A nanobody against a C1q domain from Peribacillus

A lone aspartate stands out in this binding site: it is the only charged residue in a patch otherwise made of prolines, hydrophobic side chains and small polar groups, mostly on loops. The target is a C1q domain-containing protein from Peribacillus, and the binder is a nanobody of 126 residues.

Target sequence: MPQTNSAFSAATQGSTVLQPLAGTLPLAKVFFPNELLDLENEYDPSTSTFTAKNSGVYLFITSLNFSPDPTGVPYQVRVQIQVNGSSVGTDDEFTRGDSGDFTLVSAKVNLNAGDTVEVFASSTTPGVLLPGKATRFEGARFPSPTA

Starting binder: QVQLQESGGGLVAAGGSLRLSCAASGNISRVWLRGWYRQAPGKERELVASIFRDVYTYYADSVKGRFTISRDNAKNTVYLAMASLKPEDTAVYYCAAVKLTSVPVEVDRPEAYDYWGQGTQVTVSS

Predicted complex (target, then binder):
């Protein structure tokens, strides 16, 4: 039988949810409430959690647009893609704070059915994750043999 | 400890303009979320516009393109410039504020805001 397609895309454009980061540990969950695409109904926008319906190899991509306060001070943003609460992809962006900044993480992971995938972030300085096109969470499953 | 005071309301003909002001007293900083709500008789209080620093503004669809929210940090004041006013804009306008923390905030929910002004009446005649 042909394998079903799994893909989703979620974003923050048009969101009324403003997401501050406190500039301290631990990582905070990031929310992407605007579901743009979800072929197998695997993404829950109310929790911003992807749950795999089928085992397989998946690619996830997320990007965040962080605005620090104060501006002009060096800072670091950490972004993680987590499977069942454990990091499977992390990026740390170090910036001098003098221009717009976004942080992008990708991860290719083998998932079991029922595994959950979420995005977490932290920063070394207080600020806010800005809604918009640059703040999003997406994923797809690679085709797999049915044998 | 934070007090908000609206001013600038009044009676205006349809198509006219008004500018509302919301002065804050107390220790309010640029990281506070500020907003304007309105309430027409018999209706629930609804978000008009919100602003956070110089990087985030939000407008209700019914006012987008006609209203502009802005702030003057030196005066601790947030403004709502209202243009092309319609009779449907008639309401008591309230300003609101909340200090942002590490918890996400839904800017269009009145429950998210800790401080409110007393309101100023805007009446738009046809």
């Amino acid at each position: 039988m042909p394998q079903t397609n799994s893909a989703f895309s979620a974003a923050t454009q048009g969101s009324t949810v403003l997401q501050p980061l406190a500039g301290t540990l631990p990582l905070a969950k990031v929310f992407f409430p605007n579901e743009l695409l979800d072929l197998e109904n695997e993404y829950d926008p109310s929790t911003s959690t992807f749950t795999a319906k089928n085992s397989g190899v998946y690619l996830f991509i997320t990007s965040l647009n962080f605005s620090p306060d104060p501006t002009g001070v060096p800072y670091q943003v950490r972004v993680q893609i987590q499977v069942n609460g454990s990091s499977v992809g992390t990026d740390d962006e170090f910036t001098r704070g003098d221009s717009g900044d976004f942080t992008l993480v990708s991860a290719k992971v083998n998932l079991n059915a029922g595994d959950t995938v979420e995005v977490f972030a932290s920063s070394t300085t207080p600020g806010v994750l800005l809604p918009g096109k640059a703040t999003r969470f997406e994923g797809a499953r690679f085709p797999s043999p049915t044998a | 400890q934070v007090q908000l005071q609206e001013s600038g309301g009044g009676l205006v003909a349809a198509g006219g303009s008004l500018r509302l002001s919301c002065a804050a007293s107390g220790n309010i900083s640029r990281v506070w979320l500020r907003g304007w709500y309105r309430q027409a008789p018999g209706k629930e209080r609804e978000l008009v516009a919100s602003i956070f620093r110089d990087v985030y503004t939000y407008y209700a669809d019914s006012v987008k393109g006609r209203f502009t929210i802005s702030r003057d940090n030196a005066k601790n004041t947030v403004y709502l410039a209202m243009a092309s006013l319609k009779p449907e804009d008639t309401a008591v306008y309230y300003c609101a504020a909340v200090k942002l923390t590490s918890v996400p905030v839904e800017v269009d929910r009145p429950e998210a805001y800790d401080y409110w002004g007393q309101g100023t009446q805007v009446t738009v005649s046809s």

All structures and binding changes here are computed, and none is measured. Numbering runs sequentially along each chain, without an antibody numbering scheme.

The aspartate is target Asp69, and at the start it meets binder Arg30 and Val31 from CDR1 and Arg53 from CDR2. Nearby, binder Phe52, Val55 and Tyr56 cover a hydrophobic patch formed by target Leu18, Val128, Leu130 and Pro131. In CDR3, binder Val105 and Val107 pair backbone to backbone with target Leu18 and Thr16. Each mutant is made from the best design so far and compared with it.

The first mutant combines P104I, V107L and D108V, and the predicted verdict is that it destabilizes binding. In the starting CDR3, Pro104 rests on target Phe31, Val107 lies along target Thr16, and Asp108 hydrogen-bonds to that same threonine. The mutant has no reliable pose, so we cannot read its new contacts or blame any one swap.

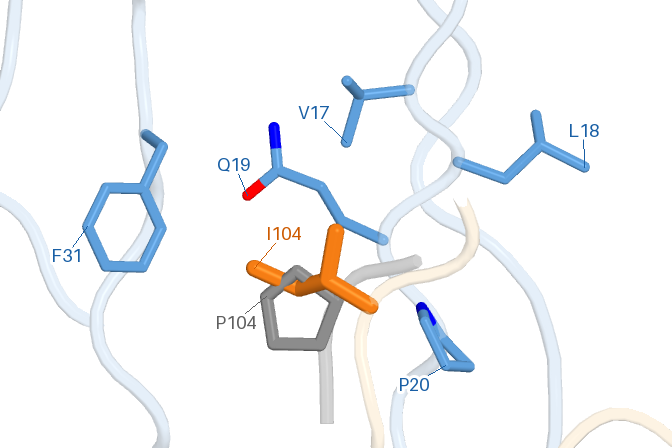
P104I is shown near target Gln19, Pro20 and Phe31, with the old side chain gray, the new one orange and target residues blue. In every panel, a dashed line is a polar contact in that particular model; only those that persist from model to model count as bonds in the text.

The V107N mutant, modelled with the target, seems a far weaker binder. Val107 both pairs with the backbone of target Thr16 and packs against it, whereas the asparagine version cannot be placed with confidence. Valine's branched side chain favors an extended backbone, so asparagine may cost both the packing and the shape needed for pairing.

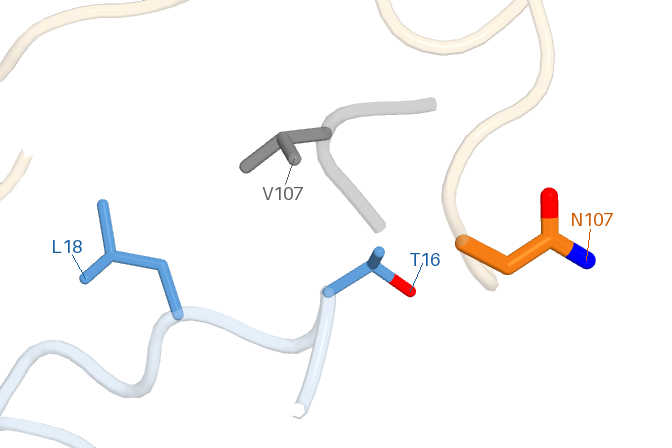
V107N is laid onto the earlier design's pose, beside target Thr16 and Leu18.

For R53K with Y56W, the computed outcome is no real change in binding. Binder Arg53 hydrogen-bonds to target Ser67 and the backbone of Pro68 and leans on Asp69; lysine keeps only the Pro68 bond. Tryptophan covers target Leu18 and Pro131 as tyrosine does. Elsewhere, binder Trp32 gains a hydrogen bond to Asp69 while binder Leu100 leaves target Leu18 and Pro20. Gains and losses may cancel, and neither swap is kept.

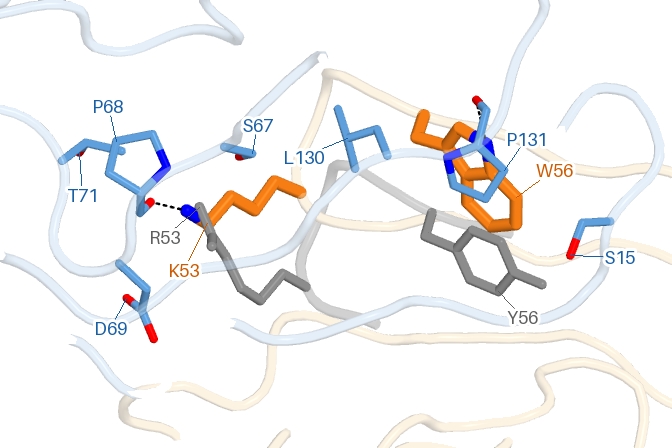
Y56W and R53K are shown with target Ser67, Pro68, Asp69, Leu130 and Pro131.

With Y56E, the binder is expected to underperform the best design so far. The tyrosine ring lies on target Leu18 and Pro131, and no trustworthy pose emerges with glutamate. A charged carboxylate is probably a poor cover for two nonpolar side chains.

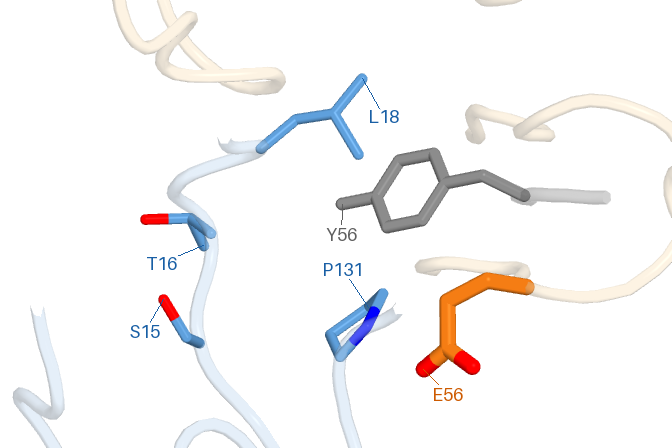
Y56E is shown with target Thr16, Leu18 and Pro131.

Next come L33M and P104K, together predicted to destabilize binding. Binder Leu33 only grazes target Leu18, while Pro104 sits against target Phe31. Lysine gives up proline's rigid ring and brings a charge near an aromatic side chain, but with the pose uncertain and two swaps present, that explanation is tentative.

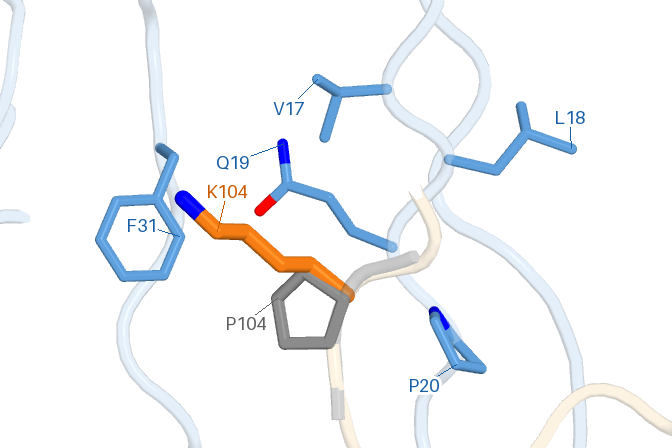
P104K is shown with target Gln19, Pro20 and Phe31.

The mutant carrying Y56F and P104G seems a weaker binder in the model. One swap removes the hydroxyl from the ring over target Leu18 and Pro131; the other removes the ring facing target Phe31 and makes CDR3 more flexible. The pose is again unresolved, and the two effects cannot be separated.

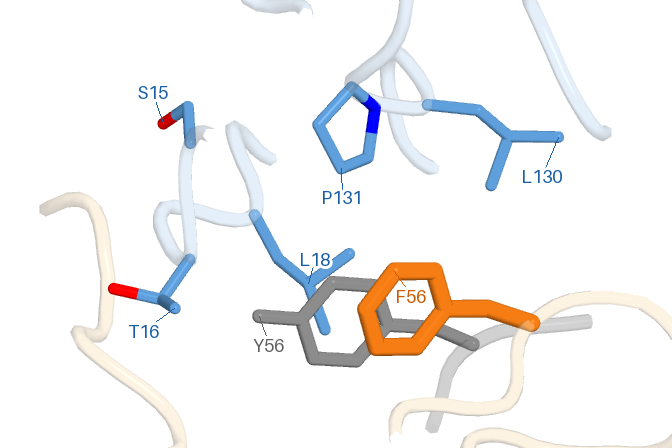
Y56F is shown with target Leu18, Leu130 and Pro131.

The predicted outcome of Y56N is a loss of binding. Asparagine is too short and polar to reproduce tyrosine's broad contact with target Leu18 and Pro131, and this mutant also lacks a dependable pose. Since asparagine is neutral, the trouble with glutamate is probably more than its charge: both remove the ring.

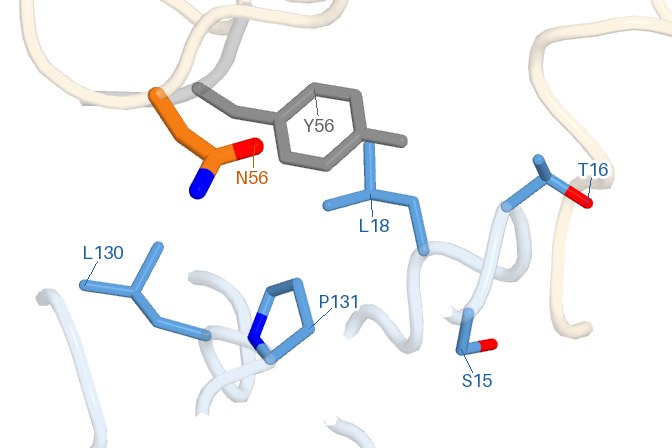
Y56N is shown with target Thr16, Leu18, Leu130 and Pro131.

With R30K and V105I included, the binder is expected to track the best design so far closely. Arg30's salt bridge to target Asp69 fades to a glancing contact with lysine. Ile105 preserves the backbone bond to target Leu18, and binder Leu33 settles against that leucine. The salt bridge thus looks dispensable, at least in this combination. The starting design stays in place.

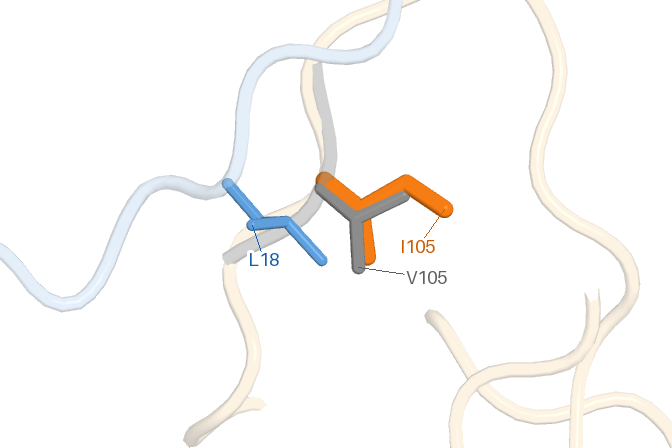
V105I is shown beside target Leu18.

For D108T alone, the computed verdict is strongly stabilizing. Asp108 hydrogen-bonds to target Thr16 and packs against it; threonine keeps just the packing, and binder Glu106 takes over the hydrogen bonding. Meanwhile the Arg30 salt bridge disappears, and binder Phe52 and Leu100 lose touch with target Leu18. The contacts alone do not explain so large a gain, though a neutral side chain may be cheaper to bury against Thr16 than a carboxylate. This mutant becomes the best design so far.

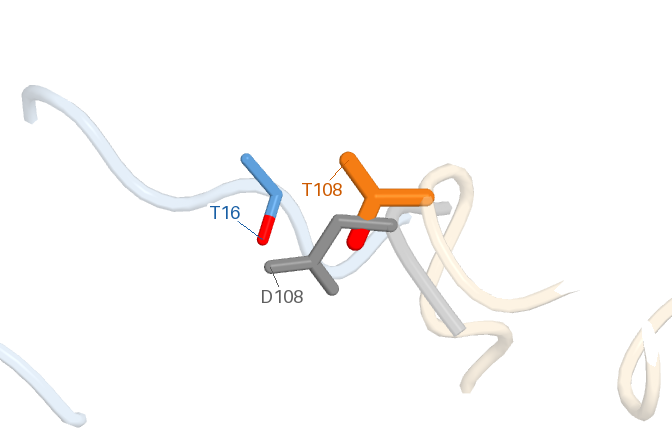
D108T is shown beside target Thr16.

The mutant with S29I, V31G and E106I, modelled in the complex, appears to bind more weakly. Binder position 29 has no lasting target contact before or after. Val31, which now makes a backbone hydrogen bond to target Asp69, loses it on becoming glycine. Ile106 cannot make glutamate's hydrogen bond to target Thr16 and only brushes Thr16 and Val17. Either lost bond could contribute.

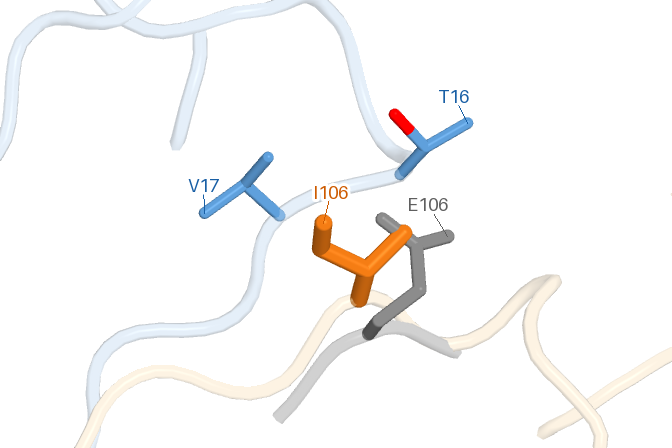
E106I is shown with target Thr16 and Val17.

The computed outcome of S29P with Y56F is a loss of binding. Position 29 stays off the target, and phenylalanine retains tyrosine's packing on target Leu18 and Pro131. In CDR3, Ser102 gains contact with target Ala22 while Pro104 loses contact with target Gln19. These small shifts give no clear cause; proline may constrain CDR1, or the tyrosine hydroxyl may matter.

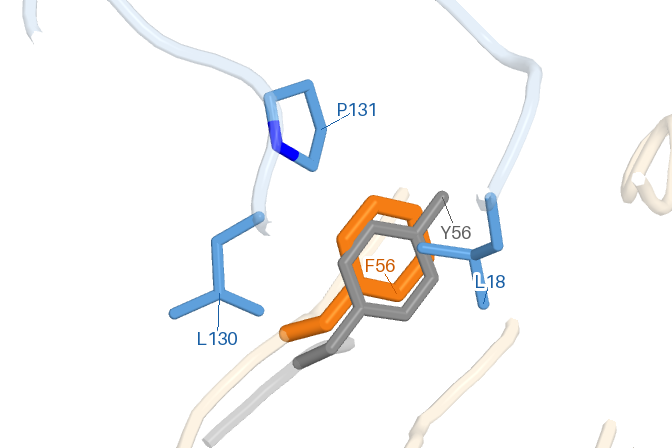
Y56F is shown over target Leu18, Leu130 and Pro131.

With S29G, V55T and V105I together, the binder is predicted to fall far short of the best design so far. Gly29 stays clear of the target, and Ile105 keeps the backbone bond to target Leu18. Binder position 55 changes partners: valine packs against target Leu130, whereas threonine hydrogen-bonds to target Ser67. Binder Arg53 also gains a salt bridge to Asp69. New polar contacts evidently do not guarantee a better prediction, although no single swap is isolated here.

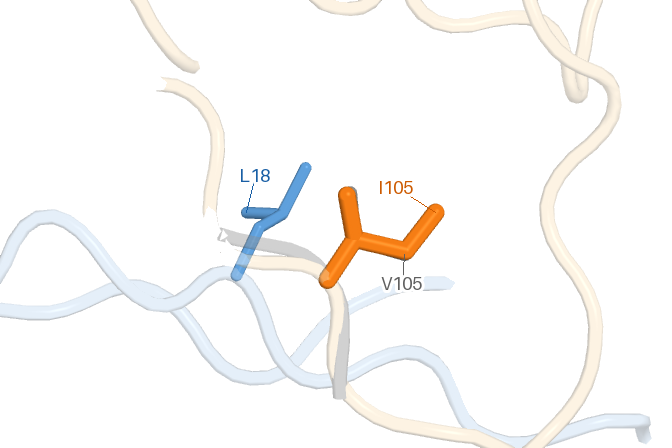
V105I is shown next to target Leu18.

Taken alone, R53K is computed to destabilize binding. Lysine forms a salt bridge with target Asp69 but gives up arginine's hydrogen bonds to Ser67 and the Pro68 backbone. Arginine's broad guanidinium can reach several acceptors at once, which seems to matter more than charge alone. In the earlier pairing with Y56W, the tryptophan or the different background may have masked this cost.

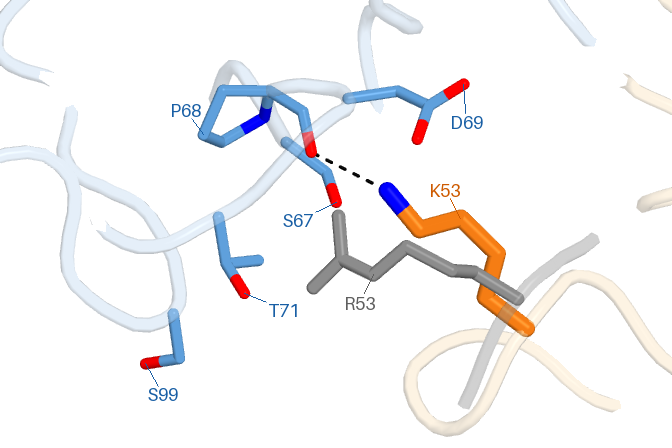
R53K is shown with target Ser67, Pro68, Asp69, Thr71 and Ser99.

The mutant with F52Y and S102N seems a stronger binder in the modelled complex. Binder Phe52 packs against target Asp69 and Val128; tyrosine keeps both, adds Leu130 and hydrogen-bonds to the Ser67 backbone. Ser102 only skims the target, whereas the longer asparagine bonds to the backbone of target Ala22 and rests on Ala28. Binder Glu106 also gains contact with target Val17. Both swaps reach a backbone partner without sacrificing close packing, so either could be helping. Both are carried forward.

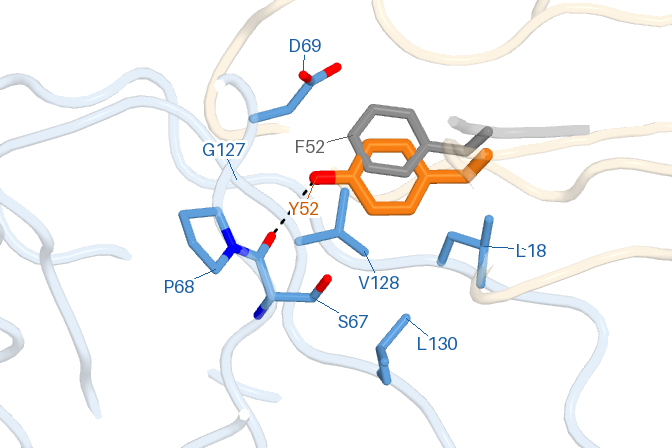
F52Y is shown with target Ser67, Asp69, Val128 and Leu130.

The predicted outcome of Y56G is a large loss of binding. Glycine leaves nothing to cover target Leu18 and Pro131, and binder Trp32 also loses its packing on target Leu18, Pro20 and Val128. Trp32 and Arg53 make new contacts with Asp69 and Leu100 reaches Pro20, but these do not compensate. The ring at 56 probably helps seat the whole binder on the hydrophobic patch.

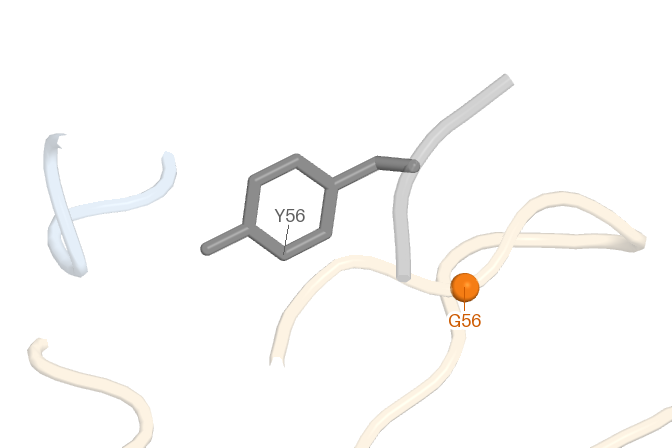
Y56G is shown with the old binder laid onto the new pose, and no target residue is close enough to be drawn.

With L100I, V103K and E106D, the binder is expected to outbind the best design so far. Binder Leu100 contacts target Ala22 and Pro126, and isoleucine extends this to Pro20 and Leu21. Position 103 remains at the fringe of Pro20, while the shorter Asp106 keeps the hydrogen bond to target Thr16 and the contact with Val17. The wider packing at 100 is a plausible cause, but the swaps are only tested together. All three are kept.

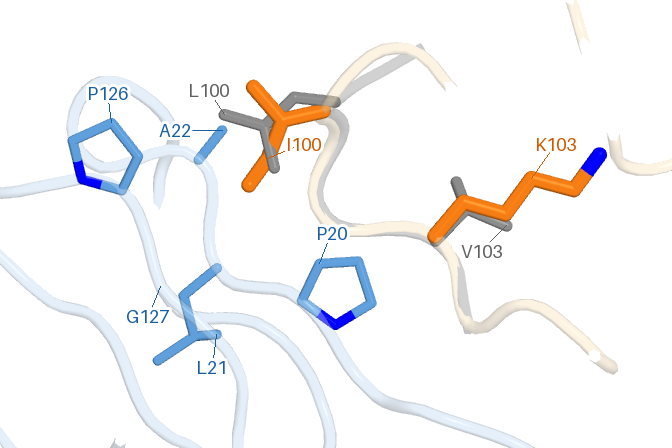
L100I and V103K are shown with target Pro20, Leu21, Ala22 and Pro126.

For V105I alone, the predicted verdict is strongly destabilizing. The backbone bond to target Leu18 survives, and binder Tyr52 gains a bond to the backbone of target Val128. However, Ile105 now touches target Pro20, while binder Ile100 loses both Pro20 and Leu21. The two isoleucines may compete for space. That would fit V105I being tolerated alongside R30K, when position 100 is still leucine, though it does not explain the loss alongside S29G and V55T.

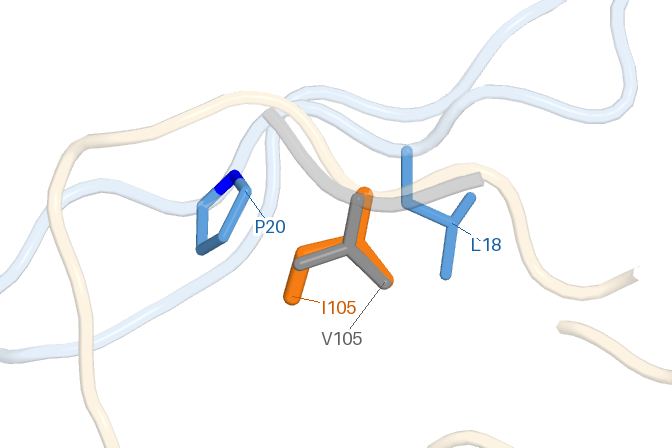
V105I is shown with target Leu18 and Pro20.

The best design overall therefore carries F52Y, L100I, S102N, V103K, E106D and D108T. It is predicted to bind far better than the start, with a confidently modelled interface.

Final binder: QVQLQESGGGLVAAGGSLRLSCAASGNISRVWLRGWYRQAPGKERELVASIYRDVYTYYADSVKGRFTISRDNAKNTVYLAMASLKPEDTAVYYCAAVKITNKPVDVTRPEAYDYWGQGTQVTVSS

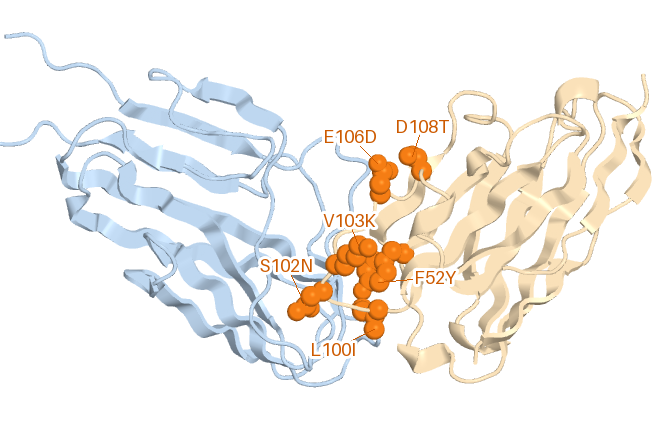
The whole final complex is shown with the target pale blue, the binder pale orange and the side chains that differ from the start as orange spheres.

For this target, the predictions favor an aromatic cover over Leu18, Pro20, Val128, Leu130 and Pro131, supplied by binder Trp32, Tyr52 and Tyr56, with Val55 alongside. Around target Ser67, Pro68 and Asp69, they favor the multiple hydrogen bonds of binder Arg53, while framework Arg71 provides the final salt bridge to Asp69.

In CDR3, they favor valines at 105 and 107 for backbone pairing with target Leu18 and Thr16, and neutral threonine at 108. With less certainty, because these positions change only in groups, they favor isoleucine at 100 against target Pro20 and Leu21, asparagine at 102 reaching the target backbone, proline at 104 against Phe31, and a hydrogen-bond acceptor at 106 for Thr16. They argue against removing the ring at 56, putting asparagine at 107, enlarging 105 beside Ile100, or trading hydrophobic cover and hydrogen bonds for one more salt bridge to the aspartate.